# Designing a minibinder for a KTSC domain-containing protein

The target is a KTSC domain-containing protein from Alphaproteobacteria, possibly a single domain of it: MFISPKYVPDAQWDPERWNGLSQEEAMEQMPGDVVMELGEEIASQSWRNGSWSNVYEYNGKFYSFDEVDMVEFDSPQDAFKRANIGRNDFDEIDSQYVDSKYKHLV

The starting binder is a helical miniprotein of 63 residues: SKKEKNEIIADAQKRIREVKKNPNDPEIRRIARIVLSQAIELFKIIGDLMLQRLIRKLSRLLA

Predicted complex (target, then binder):
Amino acid sequence: MFISPKYVPDAQWDPERWNGLSQEEAMEQMPGDVVMELGEEIASQSWRNGSWSNVYEYNGKFYSFDEVDMVEFDSPQDAFKRANIGRNDFDEIDSQYVDSKYKHLV
Amino acid sequence: SKKEKNEIIADAQKRIREVKKNPNDPEIRRIARIVLSQAIELFKIIGDLMLQRLIRKLSRLLA
């Protein structure tokens, strides 16, 4: 079964790098590590008080990160909302990155 | 401090983006190694999971 062009092809997946796991097994056991290693960061934001969030795109899905949680979404809008991308009402934004493809969502 | 952590996290993510777009540019790779060293030093102090993930990814890109 072919993985779409935005995924790591099977020929590039190295099980030794991933403790002998298949790509699917690694996503079950260490999804945050897989998403951050192979996915594409599409948003990142930090606030003056030290809080931060990120959004990654991987395998057709969108993942919001904070310090301990990763939450998967079907849409970038929902991932951005969960990650508070663009919000500055509870604290000043310290730094921000948004992929040009998704800037319309901020 | 939180501010110092956030700056290093943001910089590490920026260098990952630049290395992925220009994987053979020696200046981009040199700057990325400097940021990697900064992230490692901070990780030794605070042990942050996000820093650990960024260090892993950047190290593999620069290997």

The site spans several parts of the target. Its helices supply R17, W18, G32, D33, M36 and E37; its strands supply E40, E41, S44, S46, G50, S51, W52, N54, F65, S95 and Y97; and its loops add G39, R48, N49 and E67.

All structures and effects on binding here are computed, not measured, and reflect how a prediction model judges the interface. Each mutant changes one binder residue in the running best and is compared with it. The starting design, which the model cannot place on the target with confidence, is the first running best.

## K3F

Problem: What happens when K3F trades a lysine near the start of binder helix 1 for an aromatic ring?

Solution: The prediction is essentially unchanged. The binder lacks a reliable placement with either residue, so there are no contacts to compare. The starting design remains the running best.

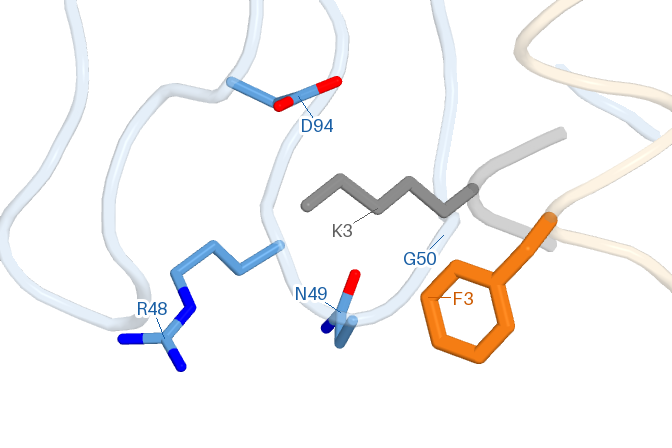
K3F is shown near target R48, N49, G50 and D94, with the old side chain in gray, the new one in orange and target residues in blue. Each close-up shows one of several predicted models, with close polar atoms joined by dashes; the text counts only contacts that most of the models share.

## R56Y

Problem: R56Y puts tyrosine in place of an arginine on binder helix 3. How does this mutant compare?

Solution: The calculation rates the two about equally, and the mutation is not kept. Neither version settles onto the target, so the tie says little about what position 56 needs in a docked binder.

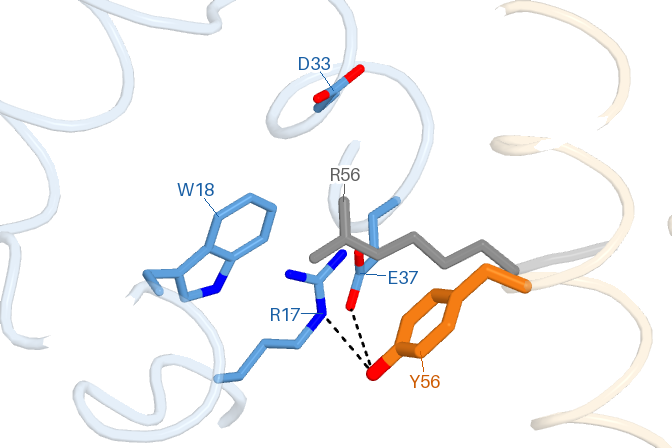
Binder mutation R56Y is shown with target R17, W18, D33 and E37.

## Q13M

Problem: Q13M replaces a polar amide on helix 1 with a nonpolar side chain of similar length. What follows?

Solution: This mutant comes out ahead in the prediction. With glutamine, the binder has no dependable binding mode. With methionine it finds one, and M13 lies against target strand residues W52 and N54.

Methionine is flexible, can mold itself to a tryptophan ring, and has no amide that needs hydrogen-bond partners when buried. It plausibly gives the helix an anchor. Q13M joins the running best.

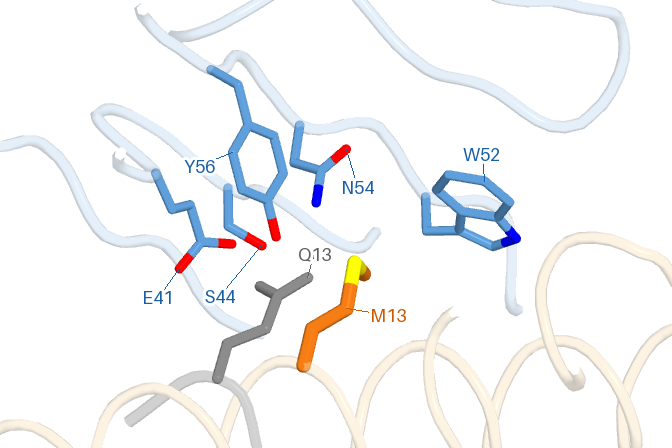
Q13M is shown among target E41, S44, W52, N54 and Y56.

## R60Q

Problem: Near the end of helix 3, R60Q swaps arginine for a shorter, neutral residue. Does the charge matter?

Solution: R60Q is expected to reduce affinity. Binder R60 rests against target E37 and forms a salt bridge with it, while also lying close to the positive charge of target R17. Glutamine only grazes these residues.

Removing the arginine relieves a possible repulsion, but the salt bridge and packing appear to be worth more. R60 stays.

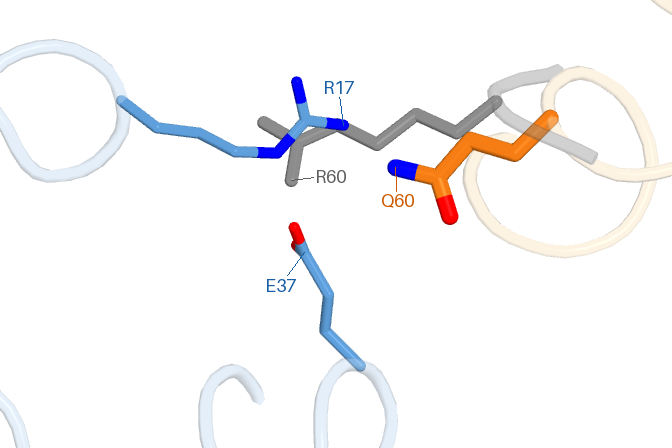
R60Q is shown beside target R17 and E37.

## A10D

Problem: What is the effect of A10D, which places a short acidic side chain on helix 1?

Solution: The calculation strongly disfavors it. Binder A10 makes only glancing contact with target S46, yet with aspartate there the model can no longer place the binder confidently.

A carboxylate is costly to strip of water, and this spot probably offers too little in return. Aspartate is also a poorer helix former than alanine. The mutation is dropped.

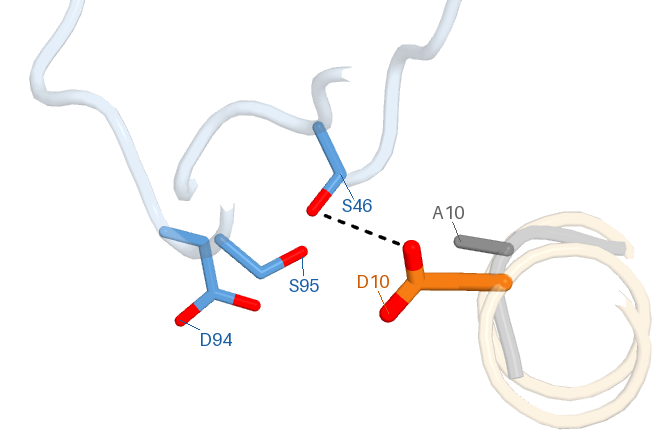
A10D is shown with target S46, D94 and S95.

## A10V

Problem: At the same position, A10V introduces a small, branched hydrocarbon. How does it fare?

Solution: A10V is expected to enhance affinity. Where alanine just brushes target S46, valine fits against both S46 and W52.

Valine and aspartate are broadly similar in size, so their opposite outcomes suggest that the space suits a little more bulk, provided it is nonpolar. A10V is carried forward alongside Q13M.

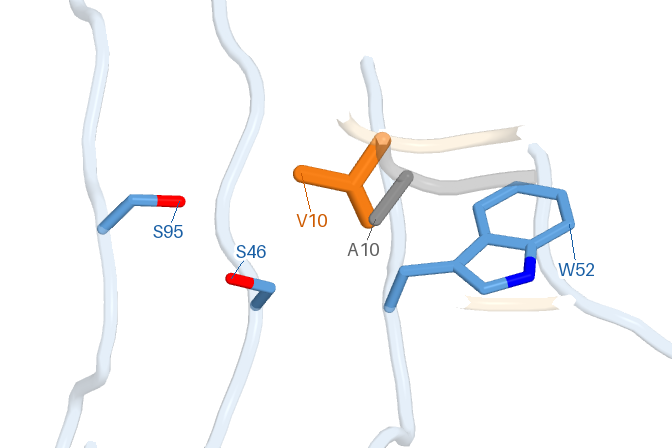
A10V is shown next to target S46, W52 and S95.

## I9A

Problem: I9A trims the neighboring isoleucine on helix 1 to a methyl group. What does that do?

Solution: The mutant falls far behind in the prediction. Binder I9 presses against target W52, whereas alanine hardly reaches it.

Alanine suits helices well, so the likelier cause is lost hydrophobic contact. Binder positions 9, 10 and 13 lie within about one helical turn and appear to work together in covering the tryptophan. I9 is retained.

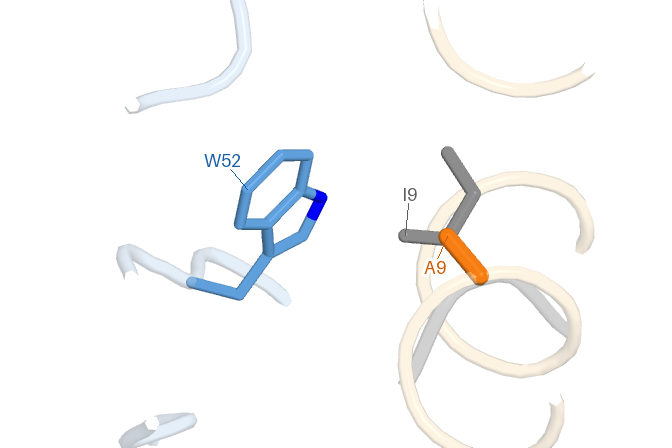
I9A is shown with target W52.

## M13A

Problem: How does the design respond when M13A shortens the methionine on helix 1?

Solution: A large drop in affinity is predicted. Binder M13 packs against target W52 and N54, and with alanine the complex no longer has a trustworthy arrangement.

The earlier gain from Q13M therefore seems to involve more than removing a polar group. Glutamine has length and alanine is nonpolar, but methionine offers both. The running best keeps M13.

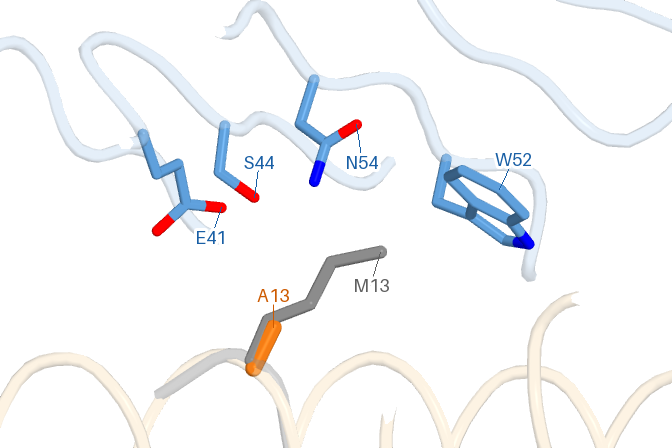
The M13A mutant is laid onto the earlier design's pose, with target E41, S44, W52 and N54.

## K2R

Problem: K2R exchanges one positive residue for another at the start of helix 1. Can the calculation tell them apart?

Solution: It can, and it favors K2R. Lysine and arginine both form a salt bridge with target loop residue E67. Farther off, binder R56 gains packing against target E37.

Arginine's broad guanidinium group may pair better with the carboxylate, or the binder may seat a little differently. The contacts do not settle the cause. K2R enters the running best.

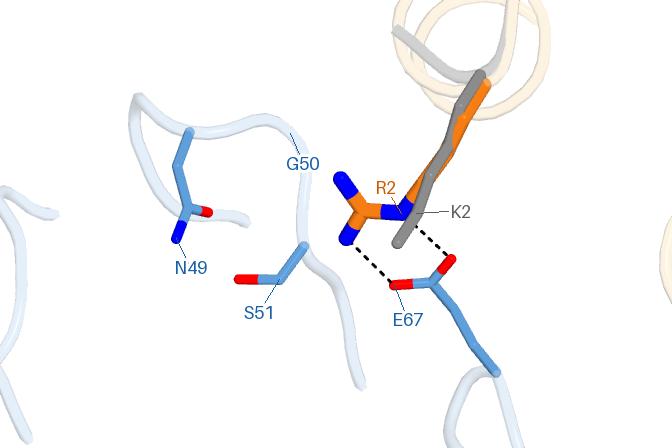
K2R is shown near target N49, G50, S51 and E67.

## Q38R

Problem: What comes of Q38R, which adds a positive charge to binder helix 2?

Solution: The mutant finishes about level in the prediction. Neither glutamine nor arginine keeps a lasting contact with the target. Although the target is rich in acidic residues, an extra positive charge with no partner seems to bring little. Q38R is not adopted.

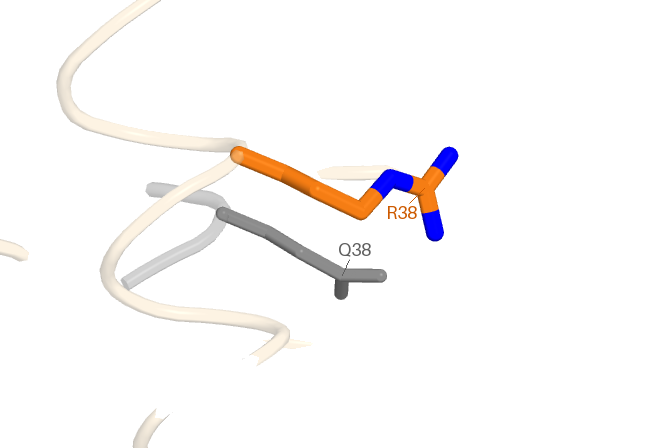
Q38R is shown with no target residue close enough to draw.

## I46T

Problem: Also on helix 2, I46T replaces isoleucine with a smaller, more polar branched residue. What is the result?

Solution: I46T comes out ahead in the prediction. Neither residue touches the target consistently, so the contacts do not explain the gain. An effect on the binder's own fold is possible but remains a guess. The mutation is added to the running best.

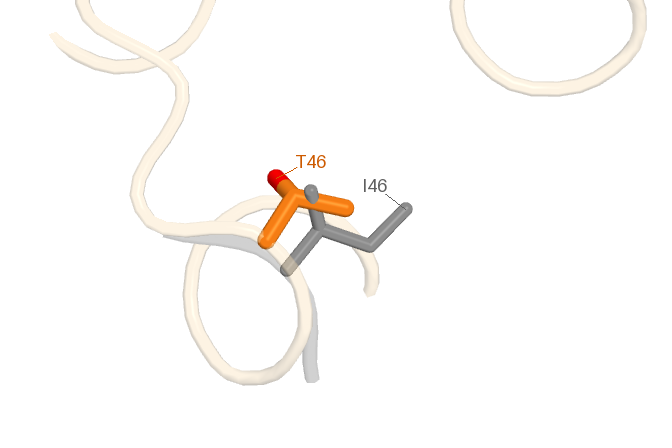
I46T is shown with no target residue near enough to appear.

## R53I

Problem: R53I turns an arginine on helix 3 into a branched hydrophobic residue. How is the exchange judged?

Solution: It is heavily disfavored by the calculation. Binder R53 lies along target G32, D33 and M36 and forms a salt bridge with D33. Isoleucine still packs against D33 and M36, but gives up G32 and the salt bridge.

The changes spread. Binder M13 loses target N54, binder M50 loses target F65, and the hydrogen bond from binder K57 moves from the backbone of target E37 to that of G39. This suggests that the arginine's reach and charge help position the whole binder. R53 stays.

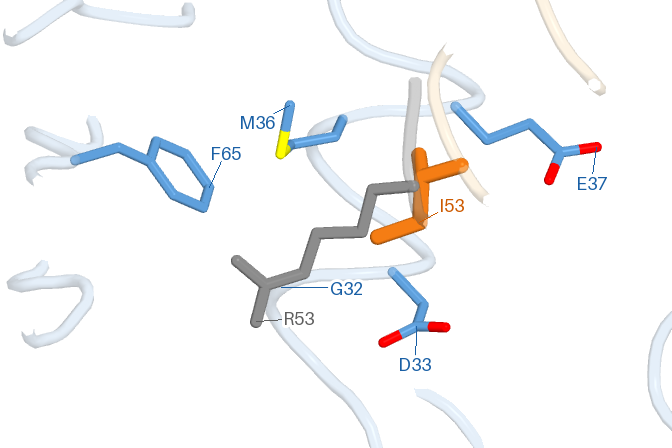
R53I is shown among target G32, D33, M36, E37 and F65.

## L54K

Problem: Next along helix 3, L54K substitutes lysine for leucine. What happens to the predicted binding?

Solution: The mutant is expected to bind less tightly. Binder L54 packs against target M36, while lysine gives up that contact and hydrogen-bonds to target Y56. Binder M50 also loses target F65, and binder K57 loses its hydrogen bond to the backbone of M36.

Binder R56 is no longer near the like charge of target R17, but that relief and the new bond apparently fail to offset the losses. L54 is kept.

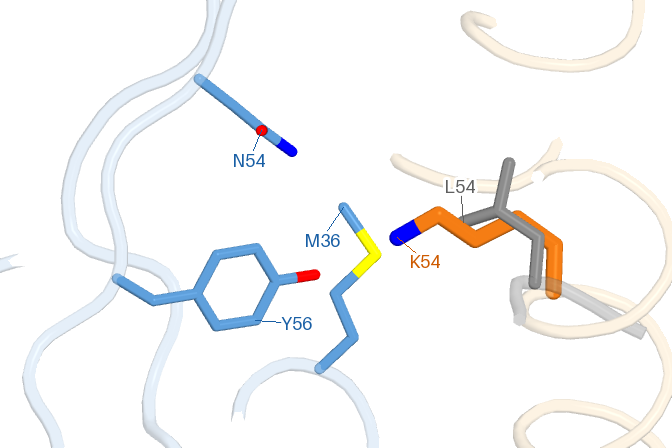
L54K is shown with target M36, N54 and Y56.

## L54E

Problem: L54E places the opposite charge at the same position. How does it compare with leucine?

Solution: It lands far behind in the prediction. In place of leucine's contact with target M36, there is no confident docking at all.

Both charges do worse than leucine, which points to a need for nonpolar packing here. Glutamate may suffer more because this region of the target already carries acids such as D33 and E37. The running best is unchanged.

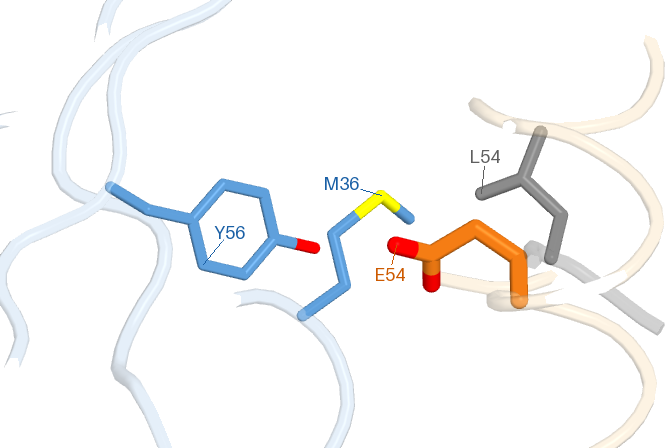
The L54E mutant is overlaid on the earlier design's pose, with target M36 and Y56.

## I45K

Problem: What does I45K do by putting a charged residue in place of an isoleucine on helix 2?

Solution: No clear change in affinity is predicted. Neither side chain maintains contact with the target, which may be why such a different residue is tolerated. The running best keeps I45.

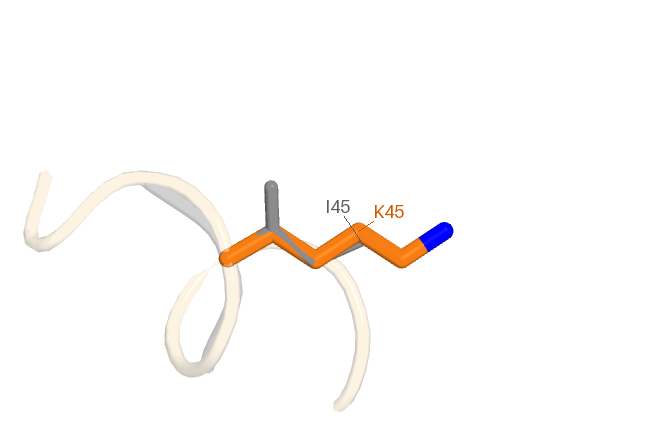
I45K is shown with no target residue within drawing range.

## M13H

Problem: M13H brings a polar aromatic ring to helix 1. How does it measure up against methionine?

Solution: The calculation disfavors M13H. Binder M13 packs against target W52 and N54. Histidine instead contacts target E41, N54 and Y56 and hydrogen-bonds to N54 and Y56, but it leaves W52.

The new polar contacts apparently cannot replace packing on the tryptophan, perhaps because hydrogen bonds at an interface partly just replace bonds to water. This fits the poorer results with glutamine and alanine, and M13 remains.

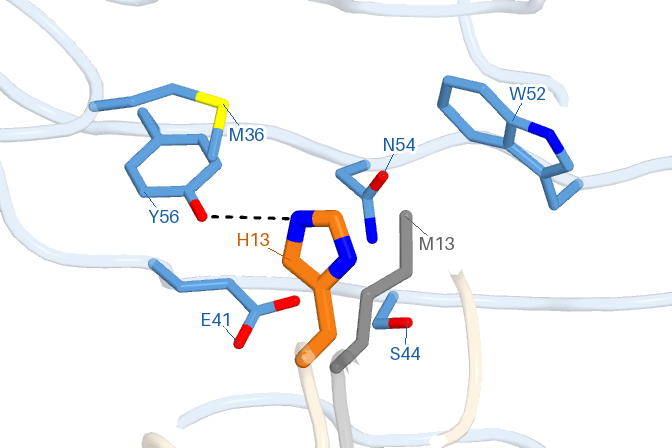
M13H is shown among target M36, E41, S44, W52, N54 and Y56.

## The resulting design

The best design overall carries K2R/A10V/M13 in the helix 1 region and T46 on helix 2, or K2R/A10V/Q13M/I46T relative to the start: SRKEKNEIIVDAMKRIREVKKNPNDPEIRRIARIVLSQAIELFKITGDLMLQRLIRKLSRLLA

It comes out far ahead of the starting design in the prediction, and its interface is modelled with confidence.

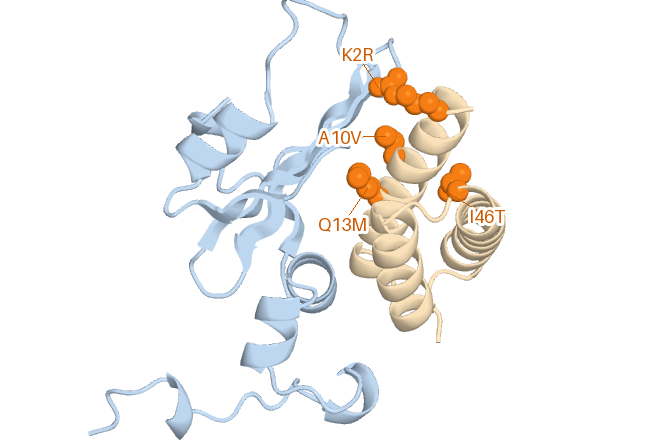
The whole final complex is shown with the target in pale blue, the binder in pale orange and the side chains that differ from the start as orange spheres.

## What this target wants from a binder

The predictions favor a nonpolar patch over target W52, built from binder I9, V10 and M13 on helix 1. Position 9 does best with isoleucine's bulk, position 10 with a modest hydrocarbon, and position 13 with a long, flexible, nonpolar chain. On helix 3, leucine is preferred at position 54 against target M36. Binder M50, not itself mutated, links target M36, W52 and F65.

Around this core, the calculation favors arginines that meet specific acids: binder R2 with target E67, R53 with D33, and R60 with E37. The final model also pairs binder R17 with target E41, K20 with E40, and R56 with E37, while binder K3, N6 and K57 hydrogen-bond to the target backbone. The individual worth of these further contacts is not tested in a docked design. On helix 2, threonine at position 46 is favored for reasons that remain unclear, and added positive charge at 38 or 45 makes little difference.

The predictions argue against shrinking position 9 or 13, placing an acid at 10 or either charge at 54, removing the arginine at 53 or 60, and trading packing on target W52 or M36 for new hydrogen bonds.